# Nanobody variants against RecX

An aspartate on a helix of RecX, a regulatory protein from Solirubrobacterales, formed the most distinctive feature of this site: it sat beside a hydrophobic patch and hydrogen-bonded to the backbone of the starting nanobody's CDR2. All structures and binding outcomes here were computed rather than measured, and only experiments could confirm these predictions.

Target sequence: MRRTLGDKRVEPEIVEQVVEELLDGGYLDDARYALRFAEDRRRLDSWGSDRIERRLRALGVEGDRIAAAVAEQNSDDERAAALELLERRFPRLPETPQERDRALGMLVRKGYGLELAYDVLRRRAGVSELD

Starting nanobody: QVQLVESGGGLVQAEGSLRLSCLVSGDNVDLLLMGWYRQAPGKQREFVARIGFFGSIDYADSVRGRFTISKDNSKKTLYLQMGSLQPEDTAVYYCRLDYRDTYWGQGTQVTVSS

Predicted complex (target, then binder):
Amino acid sequence: MRRTLGDKRVEPEIVEQVVEELLDGGYLDDARYALRFAEDRRRLDSWGSDRIERRLRALGVEGDRIAAAVAEQNSDDERAAALELLERRFPRLPETPQERDRALGMLVRKGYGLELAYDVLRRRAGVSELD
Amino acid sequence: QVQLVESGGGLVQAEGSLRLSCLVSGDNVDLLLMGWYRQAPGKQREFVARIGFFGSIDYADSVRGRFTISKDNSKKTLYLQMGSLQPEDTAVYYCRLDYRDTYWGQGTQVTVSS
């Protein structure tokens, strides 16, 4: 069997069979993939755990592997990431109900749970006042 | 699984009133940003009203002063009190929730006769 993609002489069914054999042989490790995916989305896109879980589930990753990947970030680190994102996207403290709702919505869309996002908004307002 | 179910639609005479309800069900869901939209025959869906977690409220100009949006977090229910209804308010009214994703209800028909 020739495996070169540039040759295009490979029959479609042979390509499909090779892909299936790689998957069957455990060539792709879902657990390691999920951990790397979560780490990348946190670092590159500031995703919170809810969004990471939703995306991994859509990609077909098993639930226990998703839970492990999400749990690699402790709650304090996730809170710090949410606060950093909030400060970056809203450099001025959100004060009006409209501004606070906009900020809260952004955090929830990025995948931070509502309780965490609310705490981050409260914490930022408290730090500003304590200065 | 998040589901939104509207109710309270029906036939009403011009200048009448109606109260729409939208029940939100599903695990781990809160009423973050909710709103009402409507779609009249042959028209695109348009914004009517929205209410946020911190109490921000916004209305389309065409309904301001006549419609009142509210919610009851304990009942997981969004309301739209519609007053001074006119034939041009005739539409299918949809409930929308923006939480982790955007969710839509199936819609409830409101028909205002002259």

Numbering runs sequentially along each chain, without an antibody scheme. The aspartate was target Asp101, and the patch included target Leu104, Val108, Leu114 and Tyr118. Each design was compared with the best so far, called the working design.

## D30L

Binder Asp30 in CDR1 rested against target Leu114. With leucine there, the modelled interaction got weaker, and the change was dropped. Leu30 made no steady contact, suggesting that a hydrophobic side chain here could not readily reach the patch.

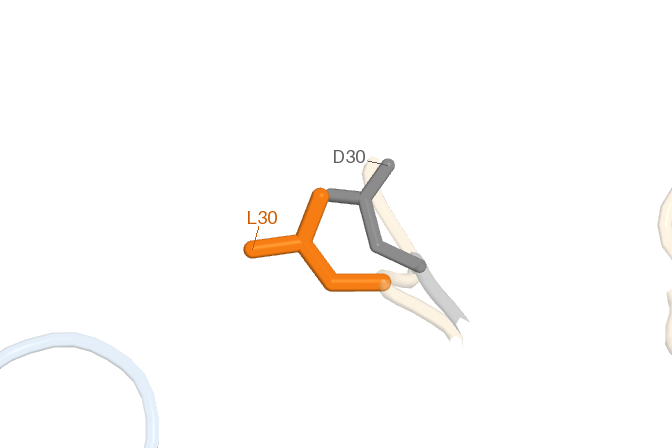
D30L, with the old binder overlaid on the new pose, old side chain gray, new orange, and no target residue (blue elsewhere) close enough to draw. Here and below, any dashes link polar atoms that lie close in one sampled model; the text goes by what most predictions agree on, which may be fewer bonds.

## V29I/R100Y

Binder Val29 had no steady contact, while Arg100 in CDR3 formed a salt bridge with target Asp50 and a backbone hydrogen bond to target Arg54. The pair strengthened the modelled interaction and became the working design. Ile29 stayed off the target. Tyr100 hydrogen-bonded to Asp50 and packed against it, Arg54 and Val108. A neutral ring may suit this mixed surface, though this design did not separate the changes.

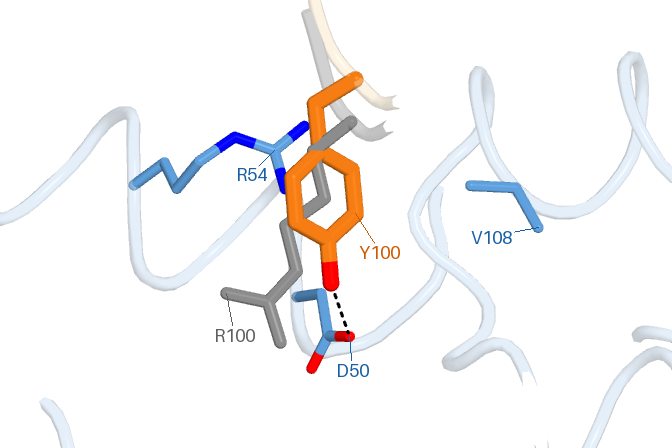
R100Y with target Asp50, Arg54 and Val108.

## L31Y

Binder Leu31 in CDR1 had no lasting contact. Tyrosine made the modelled interaction stronger and was carried forward. It only grazed target Leu114, but binder Leu32 now packed on target Gly105, and binder Gly55 and Tyr99 gained hydrogen bonds to target Asp101 and the Leu114 backbone, respectively. Binder Phe54 left target Pro97. The benefit was probably indirect, through repositioned loops.

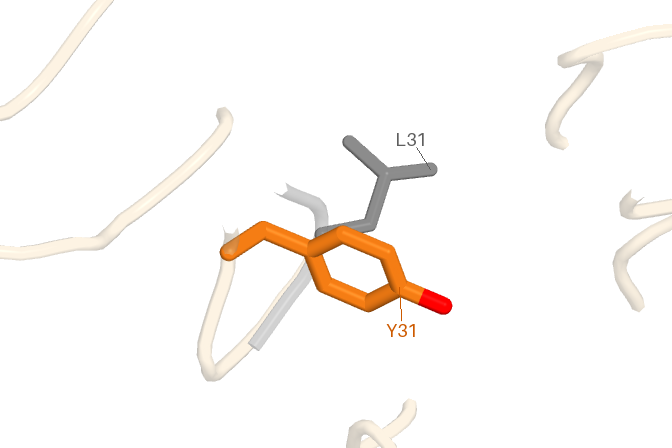
L31Y, with no target residue near enough to draw.

## Y100R

In the working design, binder Tyr100 packed on target Asp50, Arg54 and Val108, hydrogen-bonding to Asp50 and the Val108 backbone. Restoring arginine weakened the modelled interaction, so tyrosine stayed. The salt bridge returned, but a positive charge now lay near Arg54, and binder Phe53 lost target Leu114. Repulsion may have offset the ion pair.

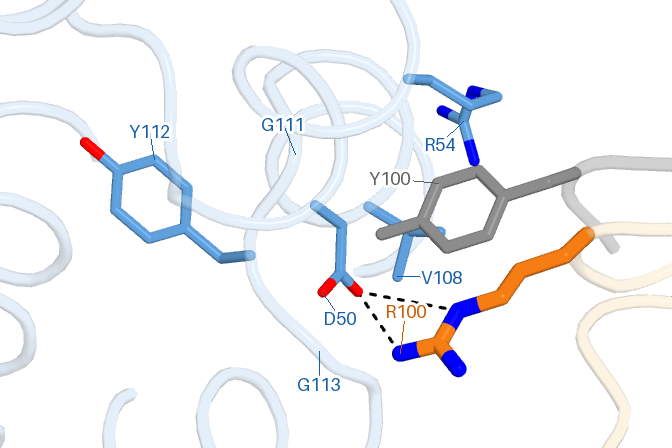
Y100R with target Asp50, Arg54, Val108 and Gly111 to Gly113.

## Y100W

Tryptophan next replaced binder Tyr100, the partner of target Asp50, Arg54 and Val108. The modelled interaction held level, and tyrosine was retained. Trp100 packed on target Asp50, Arg51, Arg54, Arg109 and Gly111 without tyrosine's hydrogen bonds, which therefore seemed dispensable.

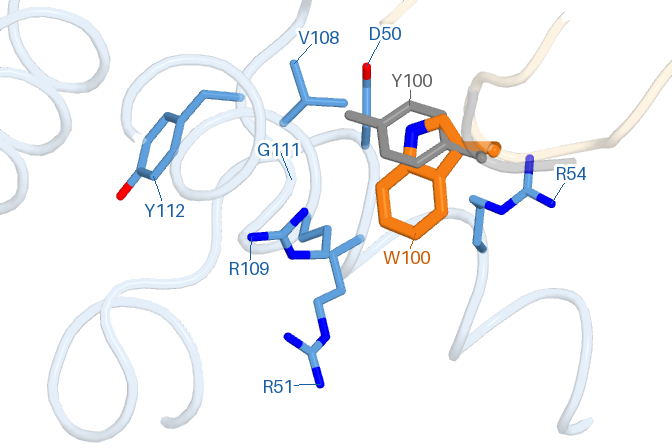
Y100W with target Asp50, Arg51, Arg54, Val108, Arg109 and Gly111.

## D101N

The binder's own Asp101, in CDR3, formed a salt bridge with target Arg54. Asparagine left the modelled interaction about the same and was not adopted. It made no steady contact, while binder Phe54 picked up target Leu130. The bridge apparently contributed little, as is common for exposed ion pairs.

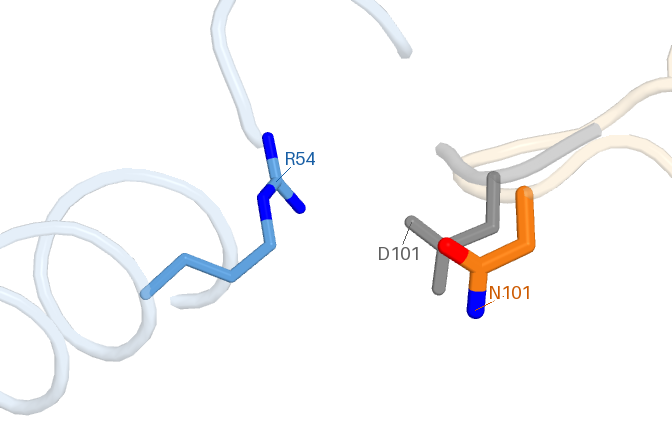
Binder D101N with target Arg54.

## F53Y/Y99D

Binder Phe53 in CDR2 packed on target Leu104, Leu114 and Tyr118. Tyr99 in CDR3 covered target Val108 and Leu114 and bonded to the latter's backbone. The modelled interaction became much weaker, and the pair was discarded. Tyr53 lost Leu114, which Asp99 barely reached. Added polarity on the hydrophobic patch was a plausible cost, despite new contacts from neighbouring binder residues.

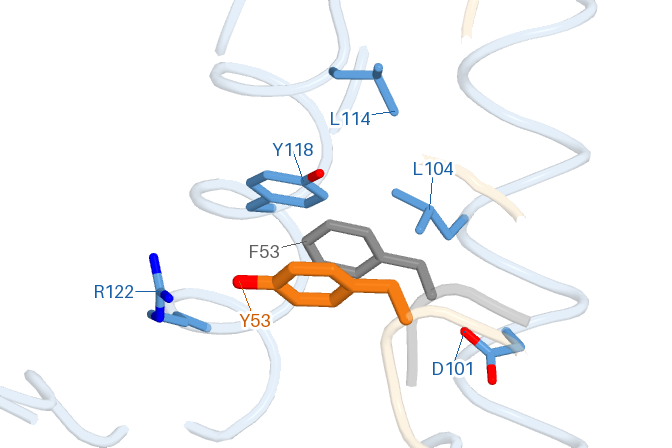
F53Y with target Asp101, Leu104, Leu114, Tyr118 and Arg122.

## Y31L/Y100R

Binder Tyr31 brushed target Leu114, and Tyr100 spanned target Asp50, Arg54 and Val108. Reverting both gave a far weaker modelled interaction, so both tyrosines remained. Leu31 made no steady contact, Arg100 regained its salt bridge with Asp50, and binder Phe53 and Tyr99 lost their Leu114 packing and hydrogen bond, respectively. The drop exceeded that of Y100R alone, consistent with a separate contribution from Tyr31.

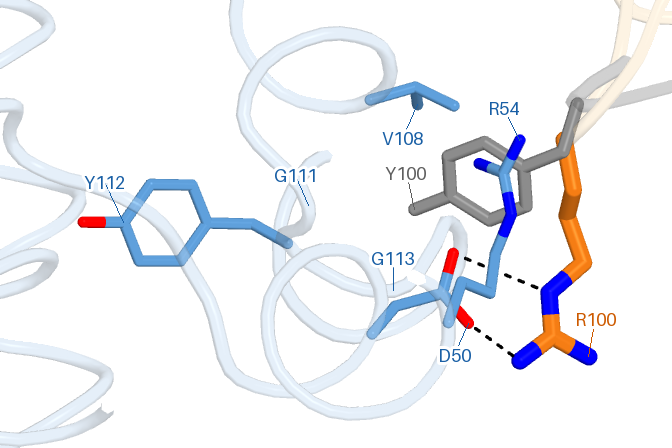
Y100R with target Asp50, Arg54, Val108 and Gly111 to Gly113.

## D30S/S56K

Binder Asp30 touched target Leu114, while Ser56 in CDR2 packed on target Gln98 and bonded to target Asp101 through backbone and side chain. A large fall in the modelled interaction ruled the pair out. No reliable pose emerged. Lysine may have been too long for serine's close fit, but neither change was isolated.

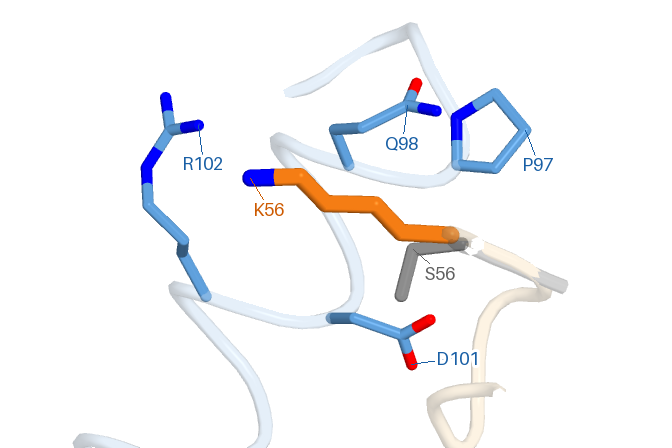
S56K overlaid on the earlier pose, with target Pro97, Gln98, Asp101 and Arg102.

## Y100V

Valine replaced the binder Tyr100 ring that lay across target Asp50, Arg54 and Val108. The modelled interaction hardly changed, and the working design stood. Val100 packed only on Arg54. Since valine, tryptophan and tyrosine fared alike, avoiding arginine's charge probably mattered more than having a ring.

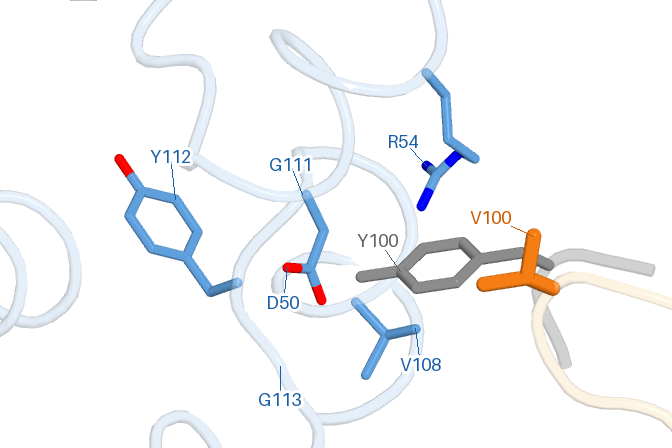
Y100V with target Asp50, Arg54, Val108 and Gly111 to Gly113.

## F54W/I57Y

In CDR2, binder Phe54 nestled among target Arg100, Asp101, Leu104, Tyr118 and Leu121, and Ile57 skimmed target Gln98. These changes sharply weakened the modelled interaction and were set aside. Both new residues kept the same partners, so the contacts did not explain the loss.

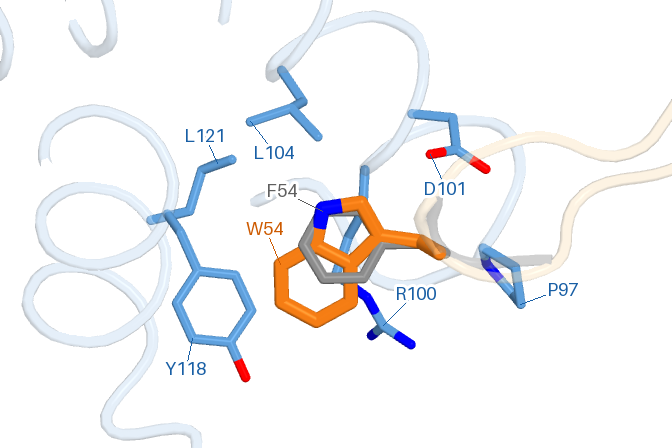
F54W with target Pro97, Arg100, Asp101, Leu104, Tyr118 and Leu121.

## G55A/Y99R

Binder Gly55 made a backbone hydrogen bond to target Asp101, and Tyr99 lay on target Val108 and Leu114. The modelled interaction was weaker, and neither change was kept. Ala55 preserved the bond, whereas Arg99 left Val108 and only brushed Leu114. Lost ring packing was a likely cause, although alanine might also have strained the turn.

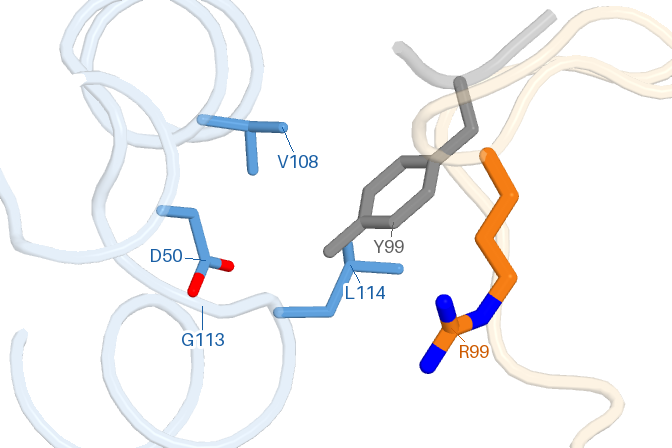
Y99R with target Asp50, Val108, Gly113 and Leu114.

## F53T

Binder Phe53 bridged target Leu104, Leu114 and Tyr118. Threonine alone made the modelled interaction far weaker, so phenylalanine stayed. Thr53 kept the backbone bond to target Asp101 but missed Leu114, and binder Tyr100 lost its bond to target Val108. The patch seemed to need a large, nonpolar side chain.

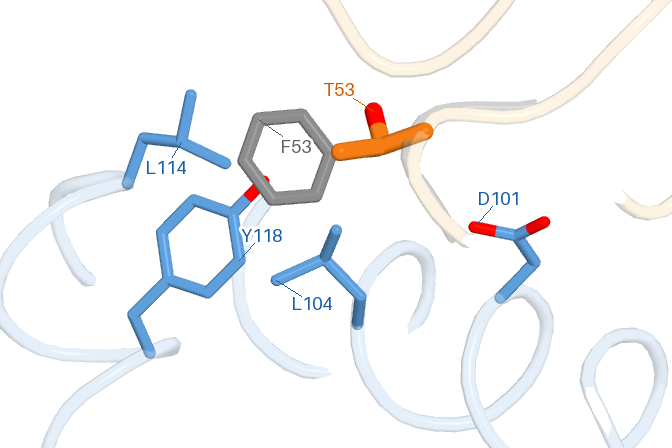
F53T with target Asp101, Leu104, Leu114 and Tyr118.

## G52K/F54H

Binder Gly52 in CDR2 just reached target Asp101, and Phe54 sat against the surface around target Leu104, Tyr118 and Leu121. The modelled interaction weakened greatly, and the pair was rejected. No pose could be trusted. Lysine may have crowded the loop, or polar histidine may have fitted that surface poorly.

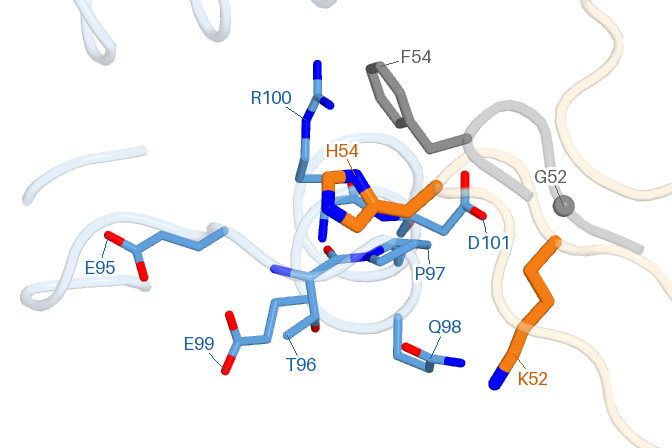
F54H and G52K overlaid on the earlier pose, with target Glu95 through Asp101.

## F53H/G55K

Binder Phe53 covered target Leu104, Leu114 and Tyr118, and both it and Gly55 bonded to target Asp101 through their backbones. A much weaker modelled interaction left the working design in place. His53 kept its bond but packed only on Leu104, and Lys55 lost its bond. Either loss could have contributed.

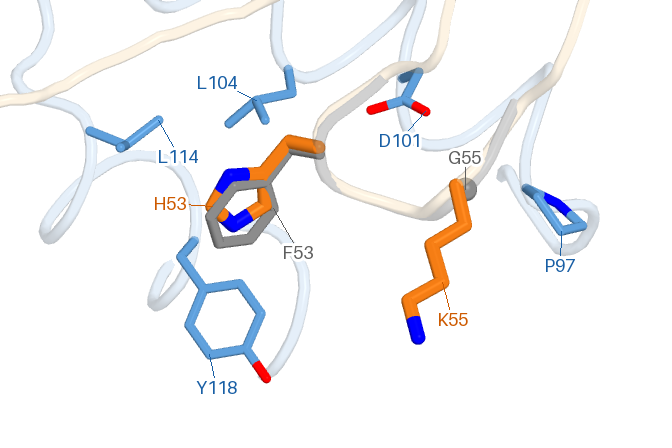
F53H and G55K with target Pro97, Asp101, Leu104, Leu114 and Tyr118.

## D101E

Glutamate lengthened binder Asp101, the salt-bridge partner of target Arg54. The modelled interaction was essentially unchanged, and aspartate was kept. Glu101 made no steady contact, again suggesting that the bridge was optional.

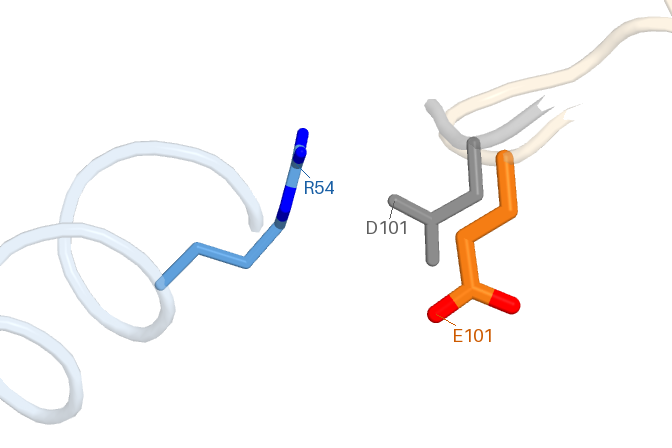
Binder D101E with target Arg54.

## The best design and what RecX favors

The best design carried V29I/L31Y/R100Y. Its modelled interaction was far stronger than the starting nanobody's, and its interface was confidently predicted.

Final nanobody: QVQLVESGGGLVQAEGSLRLSCLVSGDNIDYLLMGWYRQAPGKQREFVARIGFFGSIDYADSVRGRFTISKDNSKKTLYLQMGSLQPEDTAVYYCRLDYYDTYWGQGTQVTVSS

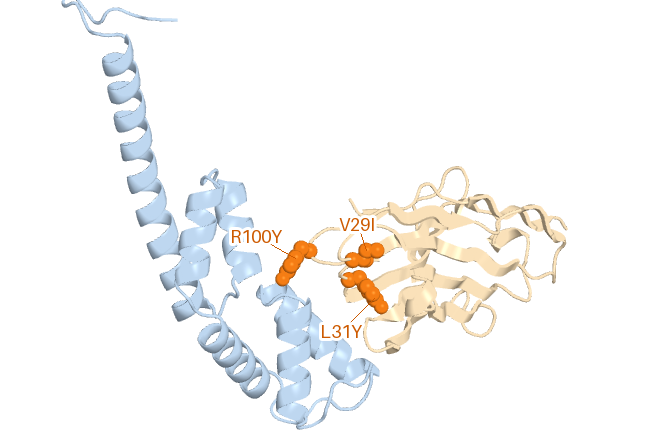
The final complex, target pale blue and binder pale orange, with changed side chains as orange spheres.

The predictions favored a compact CDR2 turn, with backbone hydrogen bonds from binder residues 53 to 56 converging on target Asp101. Binder Phe53, Phe54, Leu32 and Tyr99 covered the adjacent hydrophobic patch. The clearest case was Phe53, where threonine alone was costly. Support for Phe54, Tyr99 and the small residues at 52, 55 and 56 came only from paired changes, and Leu32 was never varied.

At the edges, the predictions preferred binder Asp30 to leucine, Tyr31 to leucine, and an uncharged residue at 100, while 101 tolerated asparagine or glutamate. They argued against arginine beside target Arg54, polar or charged replacements over the hydrophobic patch, and lysines in the CDR2 turn, despite the acidic target residue nearby.